# Designing a Minibinder Against Phosphopantetheine Adenylyltransferase: Lecture Notes

The target is a phosphopantetheine adenylyltransferase from Spirochaetota, an enzyme of coenzyme A biosynthesis. The binder is a 90-residue minibinder.

Target sequence: MPKVIYPGSFDPPTYGHLNIIERAARIFESVEVVISVNPRKKSTFSPDERKALLDDLVRGMANVSIVVWDGLVVDYAKATGAQVIIRGVRALGDFAHEFELAMLNKGLDPEVETIFIPTDPQYFVLRSSAIKEIVSFGGDVSSLVPSSVERALRERLGEEGRR

Starting binder sequence: GKKISAVELAKRQRRAFFKAYDFVKENRHKLSDEELREEVFKMFKEFKDEMAKYSNADVLLAKLDEEELRKLADFFVDFALKRAEKEDNQ

Here is the predicted structure of the unmutated complex.
């Protein structure tokens, strides 16, 4: 069966991510959200913490599953038989990067395709670093992340910001 | 409306982008930048119109309105010209 995967860091998960997941889940028979691990990048949440947050958020979506993968997404696709990678595109400025990545993945595995889904404008996505910065200064991110994610951010970054 | 499979949808969008890229590469010395942009816009518009018969074609080229699609075409041509220039210089 063809499998559709949606890879990302999800550090943290956001309403923008959920919007893409929900749309994909309505369109395709099954969707696997793939939490990418980058050991060279400082993360706020461990892969297991990100999986727990996402598992809770997608609980009502019977055709969505969450996995953690430490490696190239195209290698995950090959290992599992996934044929389609979903990428969200929020603005033309990030399209060039996403398109080049799709071309690279296609070169590494000719059996893999990429679908670009435009992000809903109401979830205009700040980078995760901007969301984390806002929280670290005590700002309100409730319009950008679900309440469980906001609580996790305040616990993690509020402790780090304490003197 | 009728539905399209995820694999077929992905392949058609990729083919639309690659057709436009090859067109720019093949014609960049024969057509002005403005002519390239107009033709790529037509190619993207043709894809968008074709996808309108599918209820589940929730992909970039199918979802952008005409103004956004023209901006994407302009951006894509500039991207393709730069990439073709690098390939010529290698």
């Amino acid at each position: 069966m063809p499998k559709v995967i949606y890879p990302g860091s999800f550090d943290p998960p956001t309403y923008g991510h959920l919007n893409i997941i929900e749309r994909a889940a309505r369109i395709f028979e099954s969707v696997e959200v793939v939490i990418s691990v980058n050991p060279r990048k400082k993360s706020t949440f461990s892969p297991d913490e990100r999986k727990a947050l996402l598992d809770d958020l997608v609980r009502g979506m019977a055709n969505v599953s969450i996995v953690v993968w430490d490696g190239l997404v195209v290698d995950y696709a090959k290992a599992t038989g996934a044929q389609v990678i979903i990428r969200g595109v929020r603005a033309l400025g990030d399209f060039a990067h996403e398109f080049e990545l799709a071309m690279l993945n296609k070169g590494l595995d000719p059996e893999v395709e990429t679908i670009f889904i435009p992000t809903d404008p109401q979830y205009f996505v700040l980078r995760s670093s901007a969301i984390k910065e806002i929280v670290s200064f005590g700002g309100d991110v409730s319009s950008l992340v679900p309440s469980s994610v906001e609580r996790a951010l305040r616990e993690r970054l509020g402790e780090e910001g304490r003197r | 409306g009728k539905k399209i499979s995820a694999v077929e949808l992905a392949k058609r969008q990729r083919r639309a982008f690659f057709k436009a890229y090859d067109f720019v590469k093949e014609n960049r010395h024969k057509l002005s930048d403005e002519e390239l942009r107009e033709e790529v816009f037509k190619m993207f518009k043709e894809f968008k119109d074709e996808m309108a018969k599918y209820s589940n074609a929730d992909v970039l080229l199918a979802k952008l309105d005409e103004e956004e699609l023209r901006k994407l075409a302009d951006f894509f041509v500039d991207f393709a010209l730069k990439r073709a220039e690098k390939e010529d210089n290698q």

Both the structures and the outcomes below were computed, not measured, and any of them may be mistaken.

The starting design met the target through three segments. On helix 1, binder A6 touched target F28, while V7, L9 and A10 lay along target Q83, V84, E113 and I115. Further along the helix, R14 formed a salt bridge with target E113 but sat close to the like-charged K106, and F17 and F18 reached target F95, F99, M103 and F116. In a loop, binder N56 and D58 met target I27, with D58 also pairing with R23, and L60 sat among F95, F116 and P118. On helix 3, L72, F75, F76 and F79 covered target L92, F95, A96, F99 and E100.

Each step below compared a swap with the baseline, the best design so far.

## Step 1: A6S

The swap at position 6 of helix 1 was disfavored by the calculation, and the starting design remained the baseline. Both the old alanine and the new serine touched target F28, so the contacts did not separate them. Serine is the more polar of the two, which probably suited an aromatic neighbor less well.

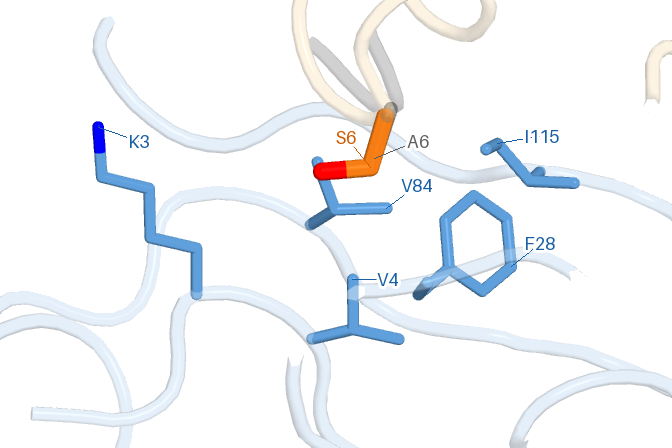
A6S on the binder, with the old side chain in gray, the new one in orange and target residues K3, V4, F28, V84 and I115 in blue. In every panel, a dashed line is a polar contact in that particular model; a bond that most other predictions lack is treated as absent in the text.

## Step 2: A10L

One helical turn along, alanine gave way to leucine, and predicted affinity decreased sharply. The baseline did not change. A10 had rested against target V84, E113 and I115. With leucine, the model could not place the binder reliably, so there were no new contacts to read. Leucine is much larger than alanine, and a shortage of room is a likely reason.

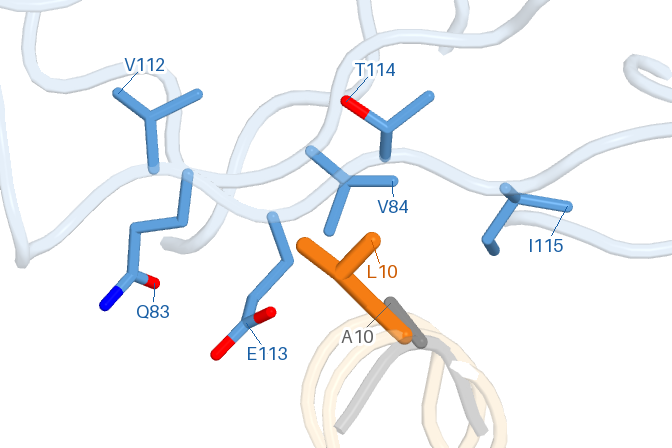
A10L, with the variant laid onto the earlier design's pose, near target Q83, V84, V112, E113, T114 and I115.

## Step 3: A10T

At the same position, threonine also came out far behind in the prediction, and the baseline was kept. Again no trustworthy placement emerged, so the alanine's contacts with target V84, E113 and I115 had no counterpart to compare. Threonine is smaller than leucine and more polar, but still bulkier than alanine, which fits the idea of a tight spot.

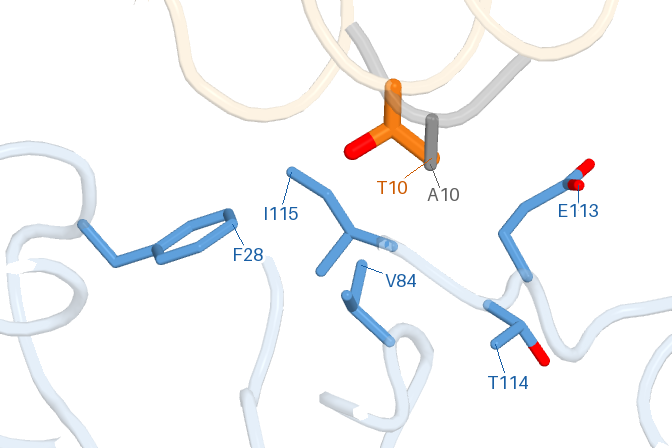
A10T, with target residues F28, V84, E113, T114 and I115.

## Step 4: D58E

In the loop, this swap lengthened an acidic side chain, and the calculation rated the two designs about equal. The baseline stayed as it was. Aspartate and glutamate alike formed a salt bridge with target R23 and touched I27. The negative charge was preserved, which probably explains the even result.

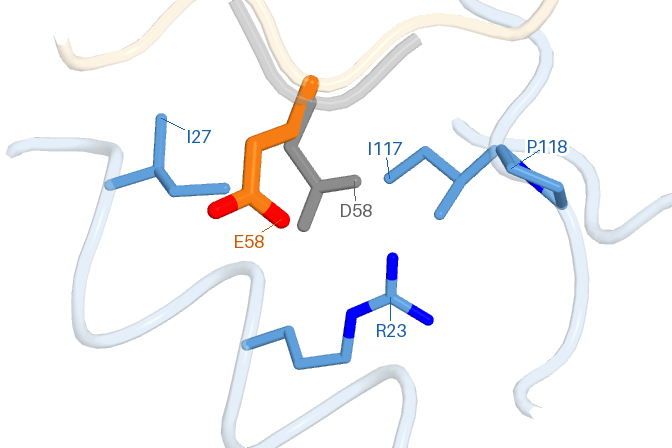
D58E, with target residues R23, I27, I117 and P118.

## Step 5: F18Y

On helix 1, phenylalanine became tyrosine, and the modelled interface improved. F18Y was carried forward into a new baseline. Both rings lay against target F99 and M103, and binder R83, on helix 3, now formed a salt bridge with target E100. Tyrosine keeps the aromatic ring and adds a polar hydroxyl, which may suit a site where greasy residues sit near charged ones.

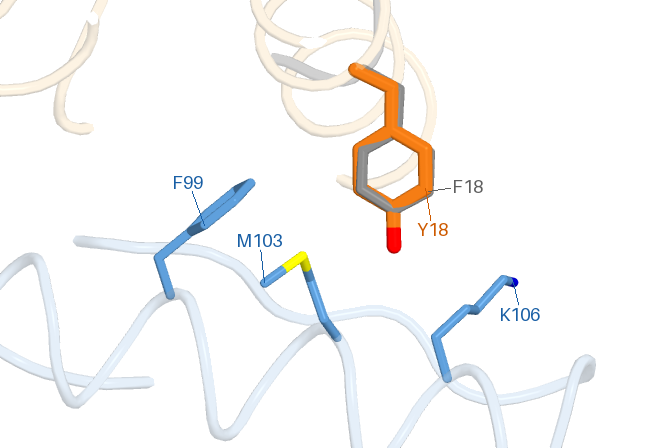
F18Y, with target residues F99, M103 and K106.

## Step 6: N56W

A large aromatic replaced the loop asparagine, and the swap came out behind in the prediction. The baseline kept N56. Both side chains touched target I27, so the tryptophan's bulk brought no new partner. Binder K63 also ended up close to target R23, and that crowding of positive charges may have contributed.

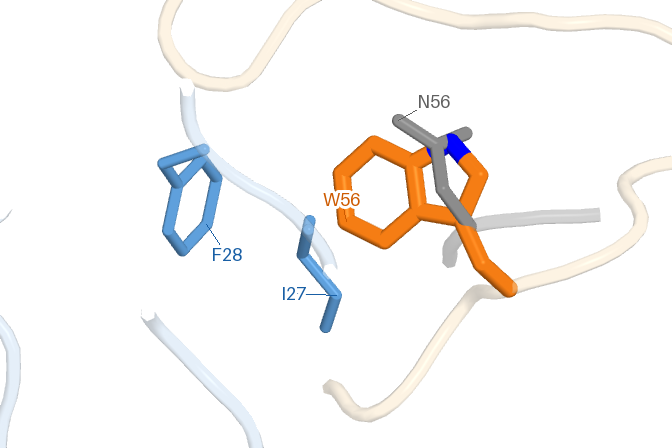
N56W, with target residues I27 and F28.

## Step 7: R83K

This swap on helix 3 exchanged one positive side chain for another, and predicted affinity was essentially unchanged. The baseline kept R83. The arginine had paired with target E100 and touched M103; the lysine kept only the M103 contact. The calculation apparently gave the lost salt bridge little weight, a caution against crediting it for the gain with F18Y.

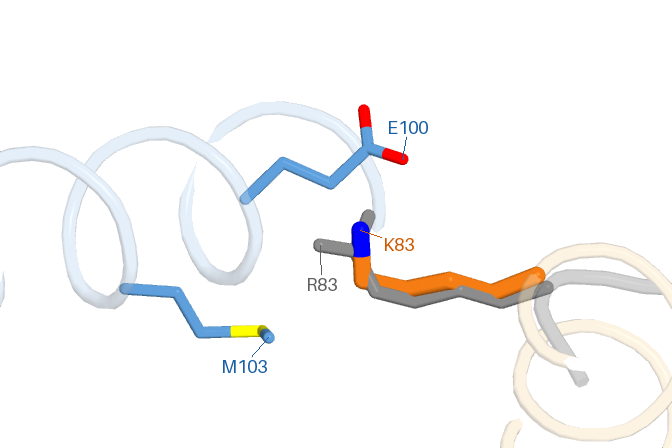
R83K, with target residues E100 and M103.

## Step 8: R14F

Here a charged residue of helix 1 became a greasy one, and the calculation strongly disfavored it. R14 stayed in the baseline. The arginine had formed a salt bridge with target E113, despite lying near the like-charged K106. Phenylalanine turned to target F99, A102 and M103 instead, and binder Y18 lost its contact with F99. Giving up the charge pairing with E113 is the likeliest cost.

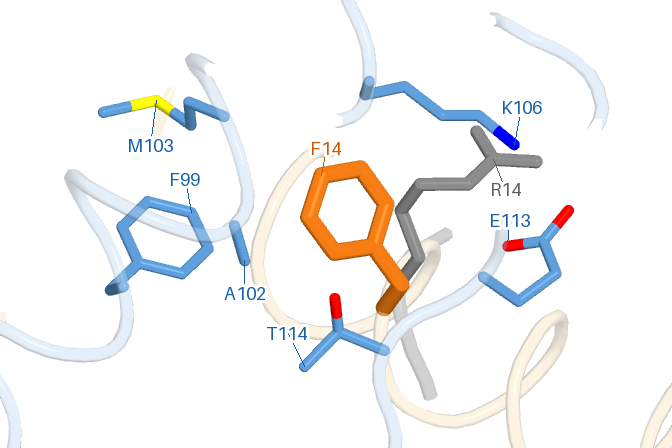
R14F, with target residues F99, A102, M103, K106, E113 and T114.

## Step 9: K63Y

At the end of the loop, lysine became tyrosine, and the modelled interface neither improved nor deteriorated noticeably. The baseline was unchanged. K63 had touched target P118; the tyrosine kept that contact and added R23. The extra contact evidently counted for little in the prediction.

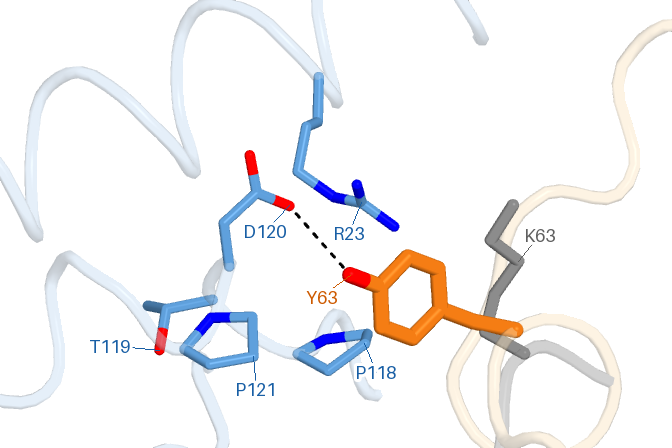
K63Y, with target residues R23, P118, T119, D120 and P121.

## Step 10: F17I, N56T and L60R

Three swaps were made together, and the combination fell far behind in the prediction. None was carried forward. I17 kept the phenylalanine's contacts with target F95, F99 and F116, while T56 had only a weak touch on I27. L60 had sat against F95, F116 and P118, with a hydrogen bond between its backbone and that of F116. R60 lost all of these and lay near the like-charged R23. That clash of charge is a plausible cause, but the trial cannot separate the three swaps.

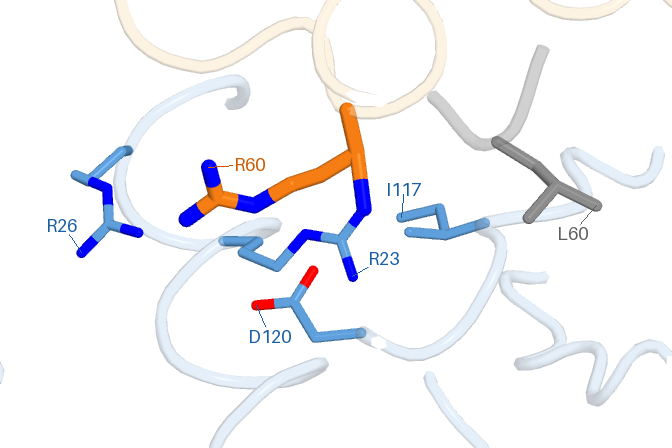
L60R, with the old binder laid onto the new pose, near target residues R23, R26, I117 and D120.

## Step 11: K11Y, F75L and R83Q

Another trio, spread over helices 1 and 3, came out level with the baseline, which was kept. Y11 still touched target E113, as the lysine had. L75 held on to L92 but lost F95 and A96, and Q83 gave up the salt bridge with E100. Elsewhere, some contacts appeared as others vanished. Gains and losses may have cancelled, so the tie does not show that each swap was harmless alone.

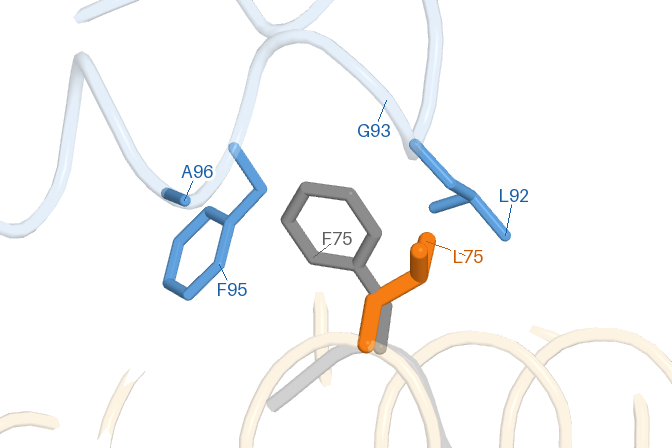
F75L, with target residues L92, G93, F95 and A96.

## Step 12: K3R, K11R and K63S

These three swaps together were favored by the calculation, and all were carried forward. K3 had made no steady contact, whereas the side chain of R3 hydrogen-bonded to the backbone of target I27. K11 had merely touched target E113; R11 also formed a salt bridge with it. S63 kept only faint contact with R23 and P118. The new polar and charged contacts probably helped, though the credit cannot be divided among the swaps.

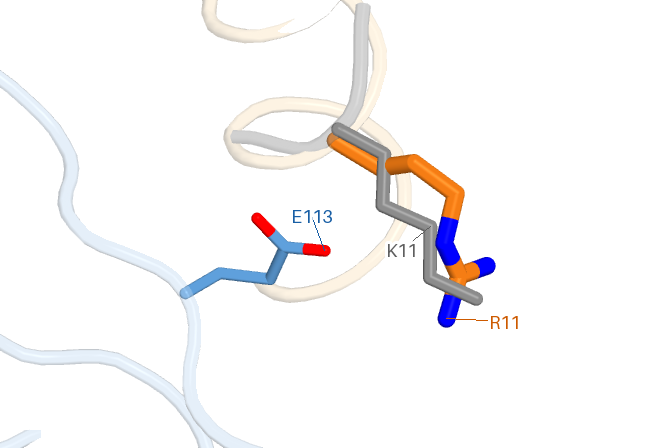
K11R, with target residue E113.

## Step 13: Y18N

The tyrosine accepted earlier was replaced by asparagine, and predicted affinity decreased. The baseline kept Y18. The ring had lain against target F99 and M103, while N18 held no steady contact, and the salt bridge between binder R83 and target E100 disappeared too. Asparagine is small and polar and has no ring to offer these greasy neighbors, which probably explains the drop.

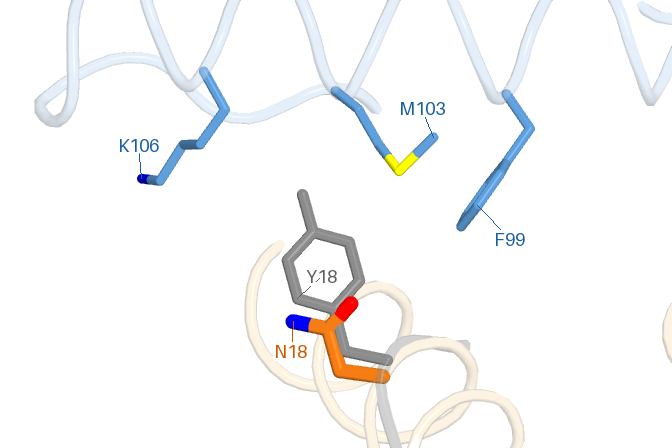
Y18N, with target residues F99, M103 and K106.

## Step 14: L72F

On helix 3, leucine became phenylalanine, and the swap came out ahead in the prediction. L72F joined the baseline. Both side chains touched target L92 and F95. Binder Q13 gained contact with target F116, including a side-chain hydrogen bond to its backbone, while F75 lost G93 and A96. The larger aromatic surface of F72 probably suited the greasy pair it faced.

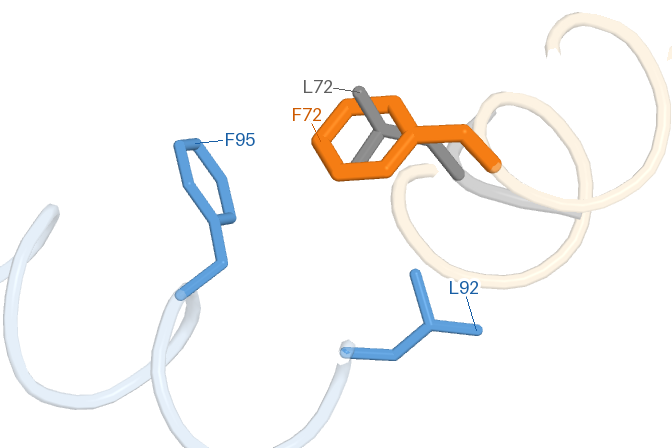
L72F, with target residues L92 and F95.

## Step 15: D58N

The loop aspartate lost its charge in this swap, and the calculation saw almost no difference. The baseline kept D58. The salt bridge with target R23 disappeared, and N58 had only faint contact with R23 and I27. As with R83K, losing one salt bridge cost little in the prediction.

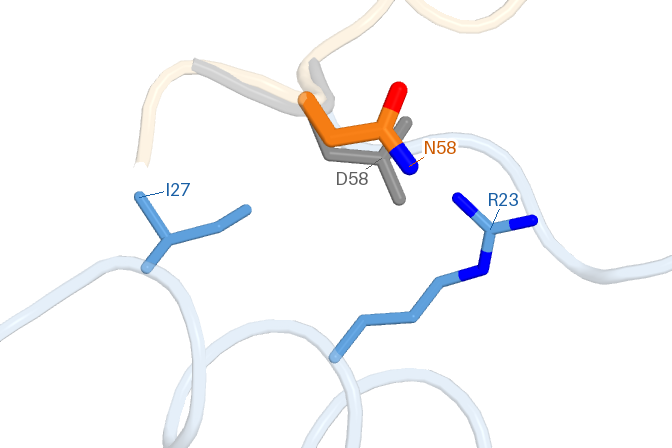
D58N, with target residues R23 and I27.

## The final design

The best design combined K3R, K11R, F18Y, K63S and L72F, and it came out far ahead of the starting design in the prediction.

Final binder sequence: GKRISAVELARRQRRAFYKAYDFVKENRHKLSDEELREEVFKMFKEFKDEMAKYSNADVLLASLDEEELRKFADFFVDFALKRAEKEDNQ

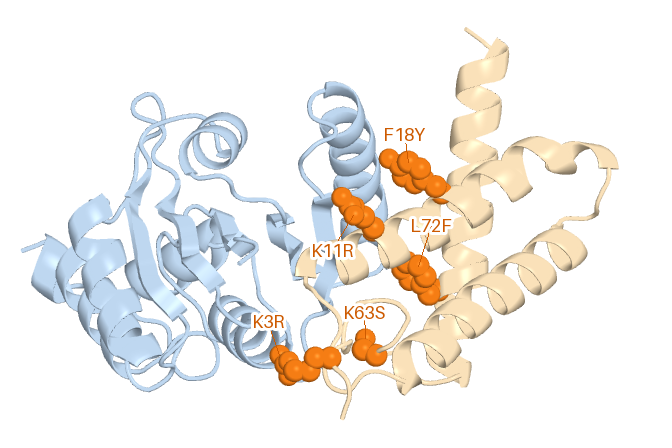
The whole final complex, with the target in pale blue, the binder in pale orange and the side chains that differ from the start as orange spheres.

## What this target wants from a binder

The predictions favor an aromatic face against target L92, F95, F99 and M103. Position 18 wants a ring: tyrosine was preferred to phenylalanine, and asparagine fared worse than tyrosine. At position 72, phenylalanine was preferred to leucine. F17, F76 and F79 serve the same surface, but no trial tested any of them alone.

Around target E113, the predictions favor positive charge. R14 should stay, since a greasy replacement was strongly disfavored. R11 looks useful, although it arrived alongside other swaps. Position 10 calls for alanine, as both larger residues failed badly, and position 6 preferred alanine to serine.

In the loop, a greasy L60 suits target F95, F116 and P118. Positive charge there, near target R23, is best avoided, though that evidence comes from a combined trial. N56 was preferred to bulky tryptophan. Positions 58, 63 and 83 tolerated their single swaps, so they are places to adjust other properties, not where the predictions show much to gain.

The broader lesson is that a contact's presence does not reveal its worth. Some salt bridges vanished at little predicted cost, while one added methyl-sized bulge in a tight spot could be ruinous.